Scientist: How does a nanobody grip a helical surface where greasy side chains lie among polar and charged ones? That is the problem posed by this site on the bacterial flagellar protein FliS.

The target sequence is: MKTSQAIMAFSQSEKVKTSLICASQSLELLAGMPFTEKEGAQKVIRMNIEMMRQEIQLARNLTGDELWDEIEKNISRAVVMIDSGVAPEAVVHLTQALSQVTSIGHRSMTVLKEEGLL

The starting nanobody is: QVQLVESGGGVVQPGRSLRLSCAASGFTDNTHQLGWYRQAPGKQRELVASILIRLRYINYADSVKGRFTISRDNSKNTMYLQMNSLKPEDTAVYYCATLEFFRGTLSPIFHWGQGTQVTVSS

The two are predicted to dock like this:
Amino acid sequence: MKTSQAIMAFSQSEKVKTSLICASQSLELLAGMPFTEKEGAQKVIRMNIEMMRQEIQLARNLTGDELWDEIEKNISRAVVMIDSGVAPEAVVHLTQALSQVTSIGHRSMTVLKEEGLL
Amino acid sequence: QVQLVESGGGVVQPGRSLRLSCAASGFTDNTHQLGWYRQAPGKQRELVASILIRLRYINYADSVKGRFTISRDNSKNTMYLQMNSLKPEDTAVYYCATLEFFRGTLSPIFHWGQGTQVTVSS
Repeated sequence: MKTSQAIMAFSQSEKVKTSLICASQSLELLAGMPFTEKEGAQKVIRMNIEMMRQEIQLARNLTGDELWDEIEKNISRAVVMIDSGVAPEAVVHLTQALSQVTSIGHRSMTVLKEEGLL
Repeated sequence: QVQLVESGGGVVQPGRSLRLSCAASGFTDNTHQLGWYRQAPGKQRELVASILIRLRYINYADSVKGRFTISRDNSKNTMYLQMNSLKPEDTAVYYCATLEFFRGTLSPIFHWGQGTQVTVSS
């Protein structure tokens, strides 16, 4: 991994990690909401996930790491579950993505530490 | 500080059963998920089964539904994975894991055990 790719991977992994946590926590709230409030909350959550997908696409383009493609697949699976009203299954898929993003963050941090940049 | 120790792995023939145990310590109110993951050689780590504590939801990967059962014994701080009708495709290192979120933080903490090998071969 080149230093420039490690910087981008670290930055994007922190951004996507934060977005995944927010989406997962928001879905926990959604699951406990009255039916009349769920549609509005779901739209807000979906917008935040679409913003996260843009950060994933940028990370893929900047680093060339194919693991971002697998992360995107898990996001797509989560969206399907959200649109179907099955928030717990969406959280499962977001957790898979979080594990993958955390792995990228750890590898990139290791490179930057070895080069004295962290 | 969460510490996780897996046991119960081994070599078995297809169609047999194994029960994995995960002894855990240091769980807090910030523990959101408990789970079993596996990693086969040359593959990425995958979720096998999880308990979403606050959602009171149990999830299984499609490949293990109807064959595997996750459970826990809160009095012993132990999580189990009952694996029935084992197939060669189930061969992997199995990890128990927790996911914690601290209140007011956006930094997740994954805790992983050391893993236990499960090998299914004739």

Colleague: It has to cover the nonpolar patches without burying polar groups that lack partners. Every structure and outcome here is computed, and none is measured. Numbering runs sequentially along each chain and follows no antibody scheme.

Scientist: Does F101I/T105I, in the nanobody's CDR3, raise, lower or preserve binding?

Colleague: It raises predicted binding, so this mutant becomes the running best. Phe101 rests against target Ile21, Gln25 and Leu98, and the smaller Ile101 gives up Leu98. Thr105 has no lasting contact, while Ile105 grazes target Ile21. These contacts don't readily explain the gain.

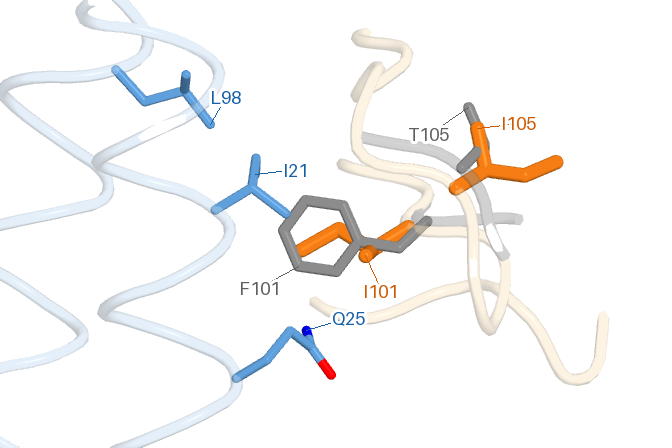
F101I/T105I beside target Ile21, Gln25 and Leu98, with old side chains gray, new ones orange and target residues blue. Throughout, dashed lines are the polar contacts of just the one model drawn; the discussion ignores those that don't recur across predictions.

Scientist: Would L99W/P108I be a step backward?

Colleague: Yes, modelled binding worsens sharply. In CDR3, Leu99 meets target Leu98, and Pro108 meets target Ile21 and Leu98. The mutant has no reliable placement. Both side chains grow, so crowding is plausible, but either could be responsible.

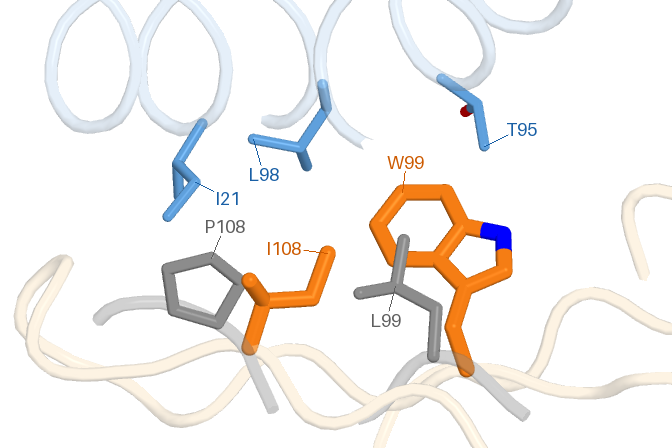
L99W/P108I with target Ile21, Thr95 and Leu98.

Scientist: Is H32N/L99V likely to harm binding?

Colleague: Yes, severe harm is predicted. His32 in CDR1 hydrogen-bonds to target Glu28, and Leu99 touches target Leu98. The shorter replacements may not reach those partners, though the mutant's pose is too uncertain to tell.

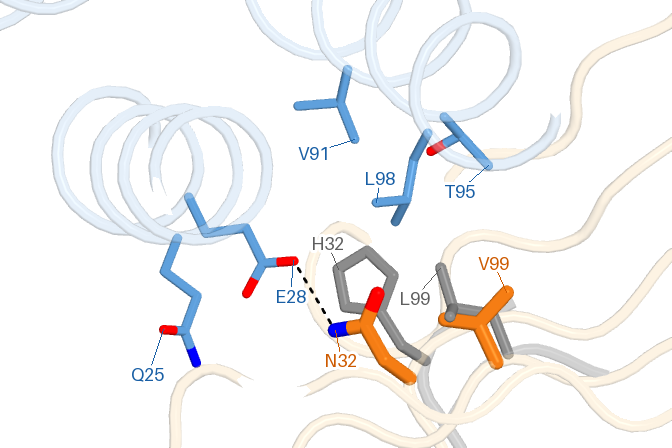
H32N/L99V near target Gln25, Glu28, Thr95 and Leu98.

Scientist: Would L52Q/I105V make a stronger or a weaker candidate?

Colleague: Much weaker, by prediction, with no dependable pose. Leu52 in CDR2 covers target Pro88, Val91 and Val92, whereas Ile105 only brushes target Ile21. A polar amide on that nonpolar patch seems the likelier problem, although the pair doesn't isolate it.

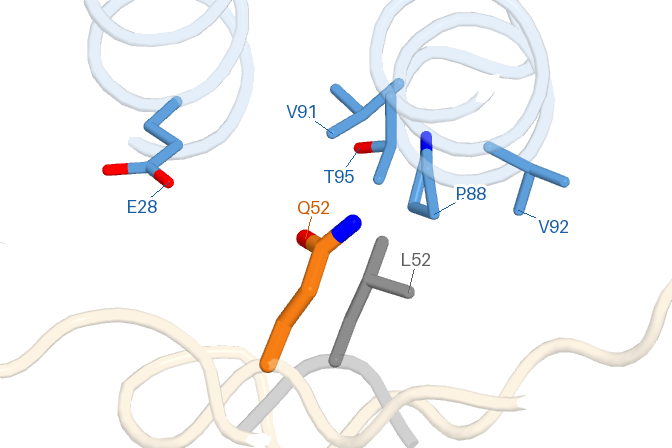
L52Q with target Pro88, Val91 and Val92.

Scientist: Does Q33F raise binding, lower it or leave it alone?

Colleague: It raises computed binding and joins the running best. Gln33 in CDR1 touches target Thr95 and hydrogen-bonds to it. Phe33 keeps the contact without the bond, and framework Tyr37 gains a hydrogen bond to target Gln96. Threonine has a methyl group as well as a hydroxyl, which may make a ring a good neighbour.

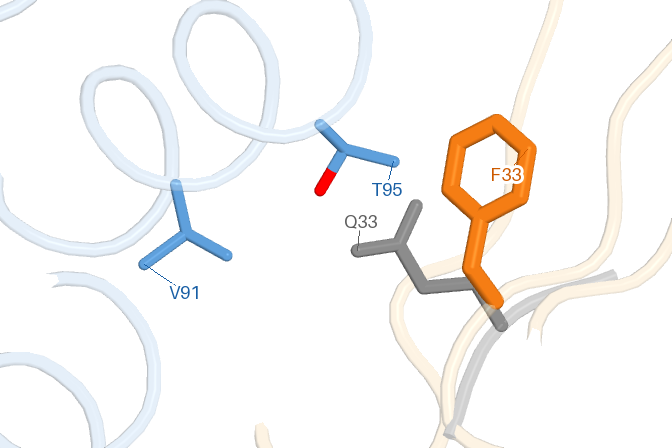
Q33F beside target Val91 and Thr95.

Scientist: Would N59I/L106W set the binder back?

Colleague: Yes, a long way in the predictions. Asn59 in CDR2 touches target Val92, and Ile59 adds Glu89. In CDR3, Leu106 lies across target Thr18, Ile21 and Cys22, but Trp106 keeps only Ile21. Binder Tyr37 also loses its bond to target Gln96, and binder Tyr57 leaves target Val92. The bulky indole may fit poorly, but Ile59 could share the blame.

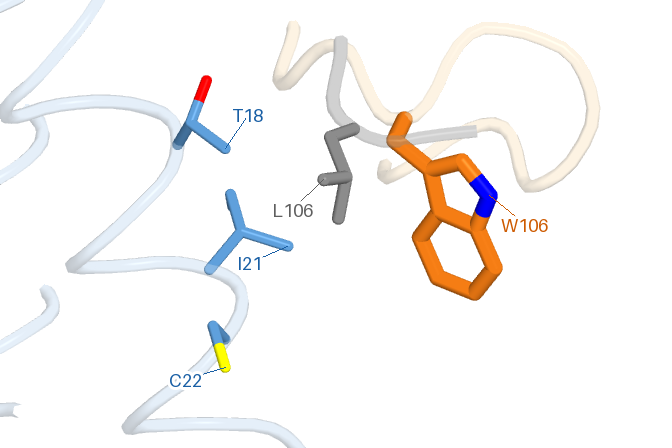
L106W with target Thr18, Ile21 and Cys22.

Scientist: Is L52T alone likely to be harmful?

Colleague: Yes, it is expected to be very harmful, and no convincing pose emerges. This time position 52 is isolated. Threonine is shorter and more polar than leucine, suggesting that target Pro88, Val91 and Val92 need leucine's nonpolar reach. That also fits the glutamine result.

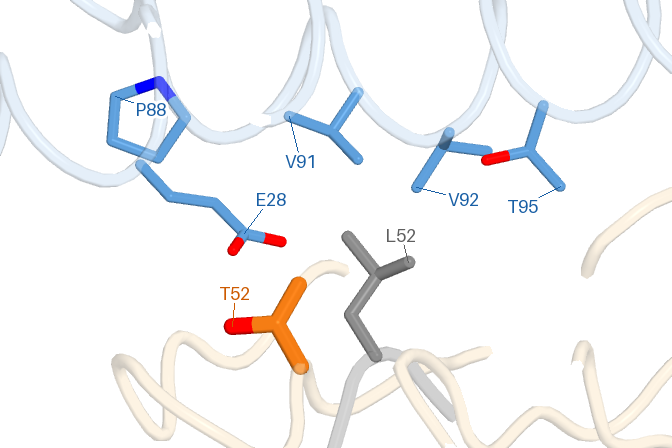
L52T facing target Pro88, Val91 and Val92.

Scientist: Is the I101P mutant a stronger or a weaker candidate?

Colleague: Far weaker, as modelled. Ile101 sits against target Ile21 and Gln25, while the mutant cannot be placed with confidence. Proline restricts the backbone and removes its amide hydrogen, so it may distort a loop that accommodates phenylalanine or isoleucine.

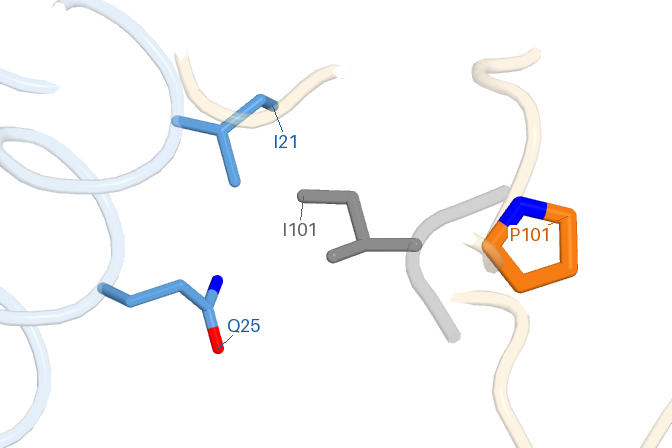
I101P laid onto the earlier design's pose, beside target Ile21 and Gln25.

Scientist: Does L106W/F110H raise, lower or preserve binding?

Colleague: It greatly lowers predicted binding. Trp106 keeps target Ile21 and Cys22 but loses Thr18. Phe110 in CDR3 covers target Leu98 and Ser99, whereas His110 hydrogen-bonds to Ser99 and leaves Leu98. Binder Leu52 also loses target Pro88. The lost nonpolar contact may outweigh the gains, which include binder Leu47 meeting target Gln96 and a salt bridge from binder Arg54 to target Glu28.

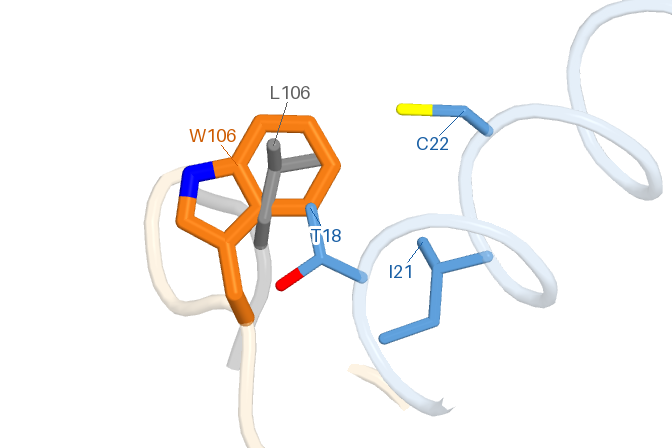
L106W near target Thr18, Ile21 and Cys22.

Scientist: Would R54K/P108A be a step backward?

Colleague: No, it is a large predicted step forward, and both substitutions enter the running best. Arg54 in CDR2 only skims target Glu28, while Lys54 settles against it, still offering a complementary charge. Ala108 keeps proline's contacts with target Ile21 and Leu98. Framework Tyr37 and Leu47 now press on target Gln96, and binder Arg103 on target Gln25. However, binder Ile101 and Leu106 loosen from target Ile21, and Leu106 also leaves target Cys22. Removing proline may let CDR3 resettle, but neither substitution can take sole credit.

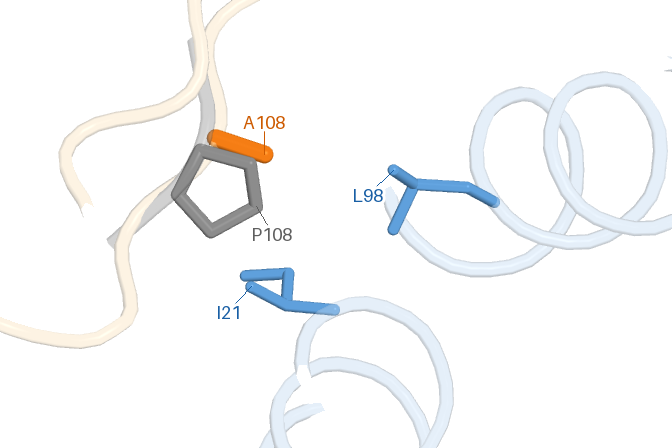
P108A with target Ile21 and Leu98.

Scientist: Is F33T/F110L likely to hurt binding?

Colleague: Yes, badly, according to the prediction. Thr33 hardly reaches target Thr95, which Phe33 covers. Phe110 spans target Thr95, Leu98 and Ser99, but Leu110 meets Thr102 and Ser103 in a shifted pose. Binder Ile101 and Arg103 gain contacts, while His32 and Tyr37 lose their hydrogen bonds to the target. One or both rings may help hold the nanobody in register.

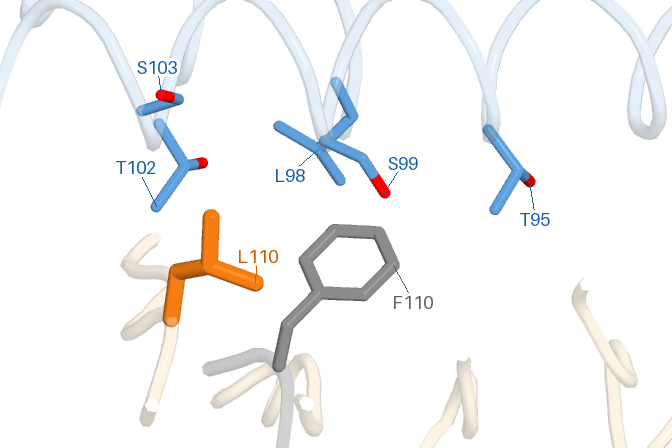
F110L among target Thr95, Leu98, Ser99, Thr102 and Ser103.

Scientist: Would I101L/S107D be stronger or weaker?

Colleague: Neither; it seems equivalent in the predictions and isn't carried forward. Leu101 sits more firmly on target Ile21 than Ile101 does. In the same loop, Ser107 grazes that residue, whereas Asp107 forms a salt bridge with target Lys17. Binder Arg103 also pairs with target Glu28, but binder His32 loses its bond there and Ala108 leaves target Ile21. The gains and losses may cancel.

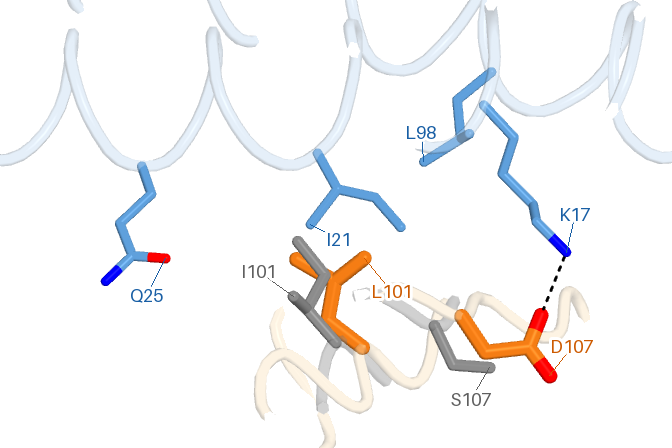
I101L/S107D with target Lys17, Ile21, Gln25 and Leu98.

Scientist: Does binding rise, fall or hold with K54Y/L55K?

Colleague: Computed binding falls steeply, leaving no trustworthy pose. Lys54 lies against target Glu28, and its CDR2 neighbour Leu55 against target Glu28, Pro88 and Val91. Removing a positive charge beside the acid could hurt, as could putting one on the nonpolar patch.

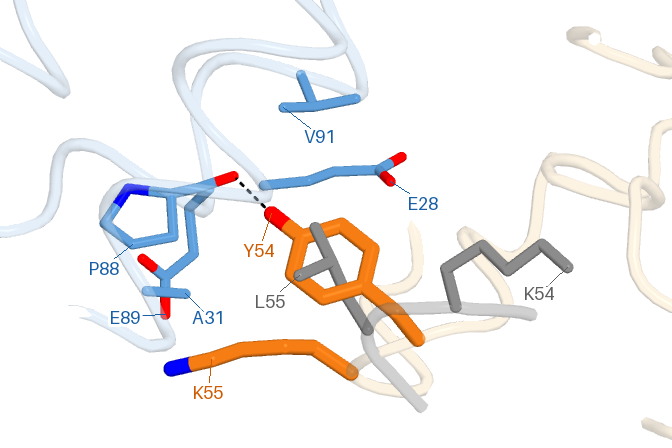
K54Y/L55K near target Glu28, Pro88 and Val91.

Scientist: Would A108V be a step back?

Colleague: No, the prediction is more like standing still, so the running best keeps alanine. Val108 touches the same target residues, Ile21 and Leu98, while binder Leu106 loses target Thr18. There seems to be room for a little more bulk, but no reward for it.

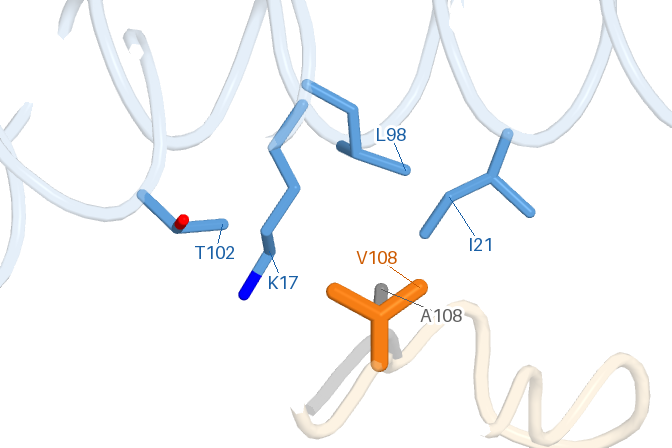
A108V beside target Lys17, Ile21, Leu98 and Thr102.

Scientist: Is I101V/F110K likely to be harmful?

Colleague: Yes, modelled binding suffers greatly. Val101 rests on target Ile21 and Leu98, where Ile101 only brushes Ile21 and Gln25. Lys110 trades phenylalanine's packing for hydrogen bonds to target Ser99 and Ser103 and contact with Thr102. The pose shifts and new contacts form, but binder Phe33 leaves target Thr95, and the bonds to target Glu28 and Gln96 disappear. Again, polar contacts may be a poor exchange for the ring.

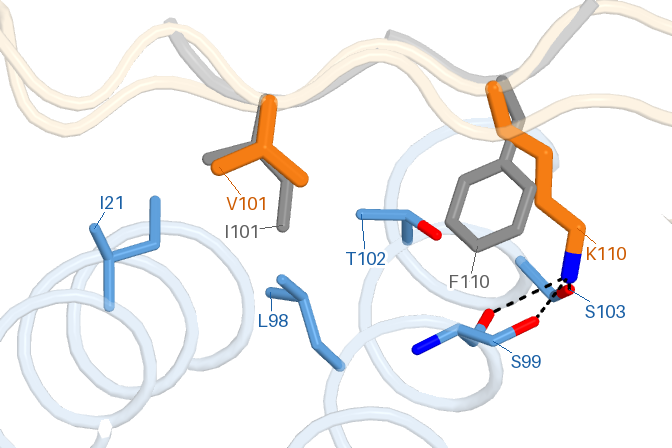
I101V/F110K, with the old binder laid onto the new pose, near target Ile21, Leu98, Ser99, Thr102 and Ser103.

Scientist: Would L55H/L106M give a stronger or a weaker candidate?

Colleague: A much weaker one is predicted. His55 keeps leucine's contacts with target Glu28 and Pro88 but misses Val91. Met106 retains target Thr18 and adds Cys22, while binder His32 loses its bond to target Glu28. As with lysine, position 55 may resist a polar side chain, though neither mutant isolates that.

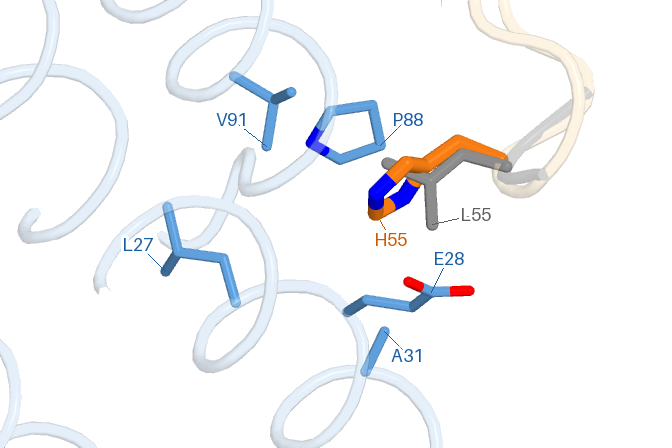
L55H with target Glu28, Pro88 and Val91.

Scientist: Does L52I/Y57R raise, lower or preserve binding?

Colleague: It lowers expected binding by a wide margin. Ile52 keeps target Val91 and Val92 but loses Pro88. Tyr57 in CDR2 covers target Pro88, Glu89 and Val92 and hydrogen-bonds to Glu89, whereas Arg57 contacts only Glu89, forming a salt bridge. An exposed charge pair probably cannot repay the lost packing.

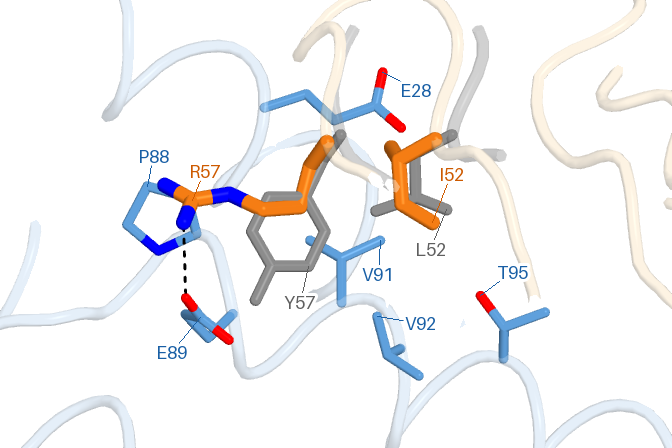
L52I/Y57R facing target Pro88, Glu89, Val91 and Val92.

Scientist: Which design is best overall?

Colleague: The one carrying Q33F/R54K/F101I/T105I/P108A. It is predicted to bind far better than the start, with a confidently modelled interface.

Its sequence is: QVQLVESGGGVVQPGRSLRLSCAASGFTDNTHFLGWYRQAPGKQRELVASILIKLRYINYADSVKGRFTISRDNSKNTMYLQMNSLKPEDTAVYYCATLEIFRGILSAIFHWGQGTQVTVSS

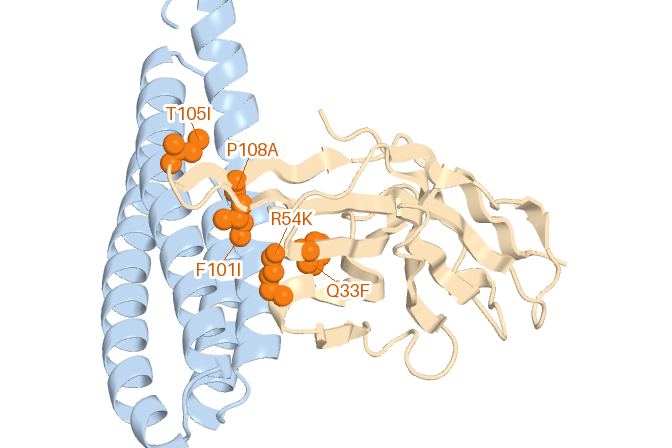
The whole final complex, with the target pale blue, the binder pale orange and side chains that differ from the start as orange spheres.

Scientist: So what does this target want from a binder?

Colleague: The predictions favor nonpolar cover over target Pro88, Val91 and Val92, supplied by binder Leu52, Leu55 and Tyr57. The evidence is most direct for Leu52. Along target Thr95, Leu98 and Ser99, they favor aromatic rings at binder positions 33 and 110, with Leu99 alongside, though only Phe33 is tested alone. Near target Thr18 and Ile21, they favor moderate aliphatic side chains at binder positions 101 and 106, and alanine or valine at 108.

Polar partners complete the modelled interface: binder His32 and Lys54 at target Glu28, Tyr57 at target Glu89, Tyr37 at target Gln96, and Arg103 at target Gln25.

The predictions argue against threonine at binder position 52 and proline at 101. Less directly, from paired substitutions, they discourage polar residues at 55, tryptophan at 106, and replacing Leu99 or Phe110. They favor keeping the nonpolar packing over trading it for a new hydrogen bond or salt bridge.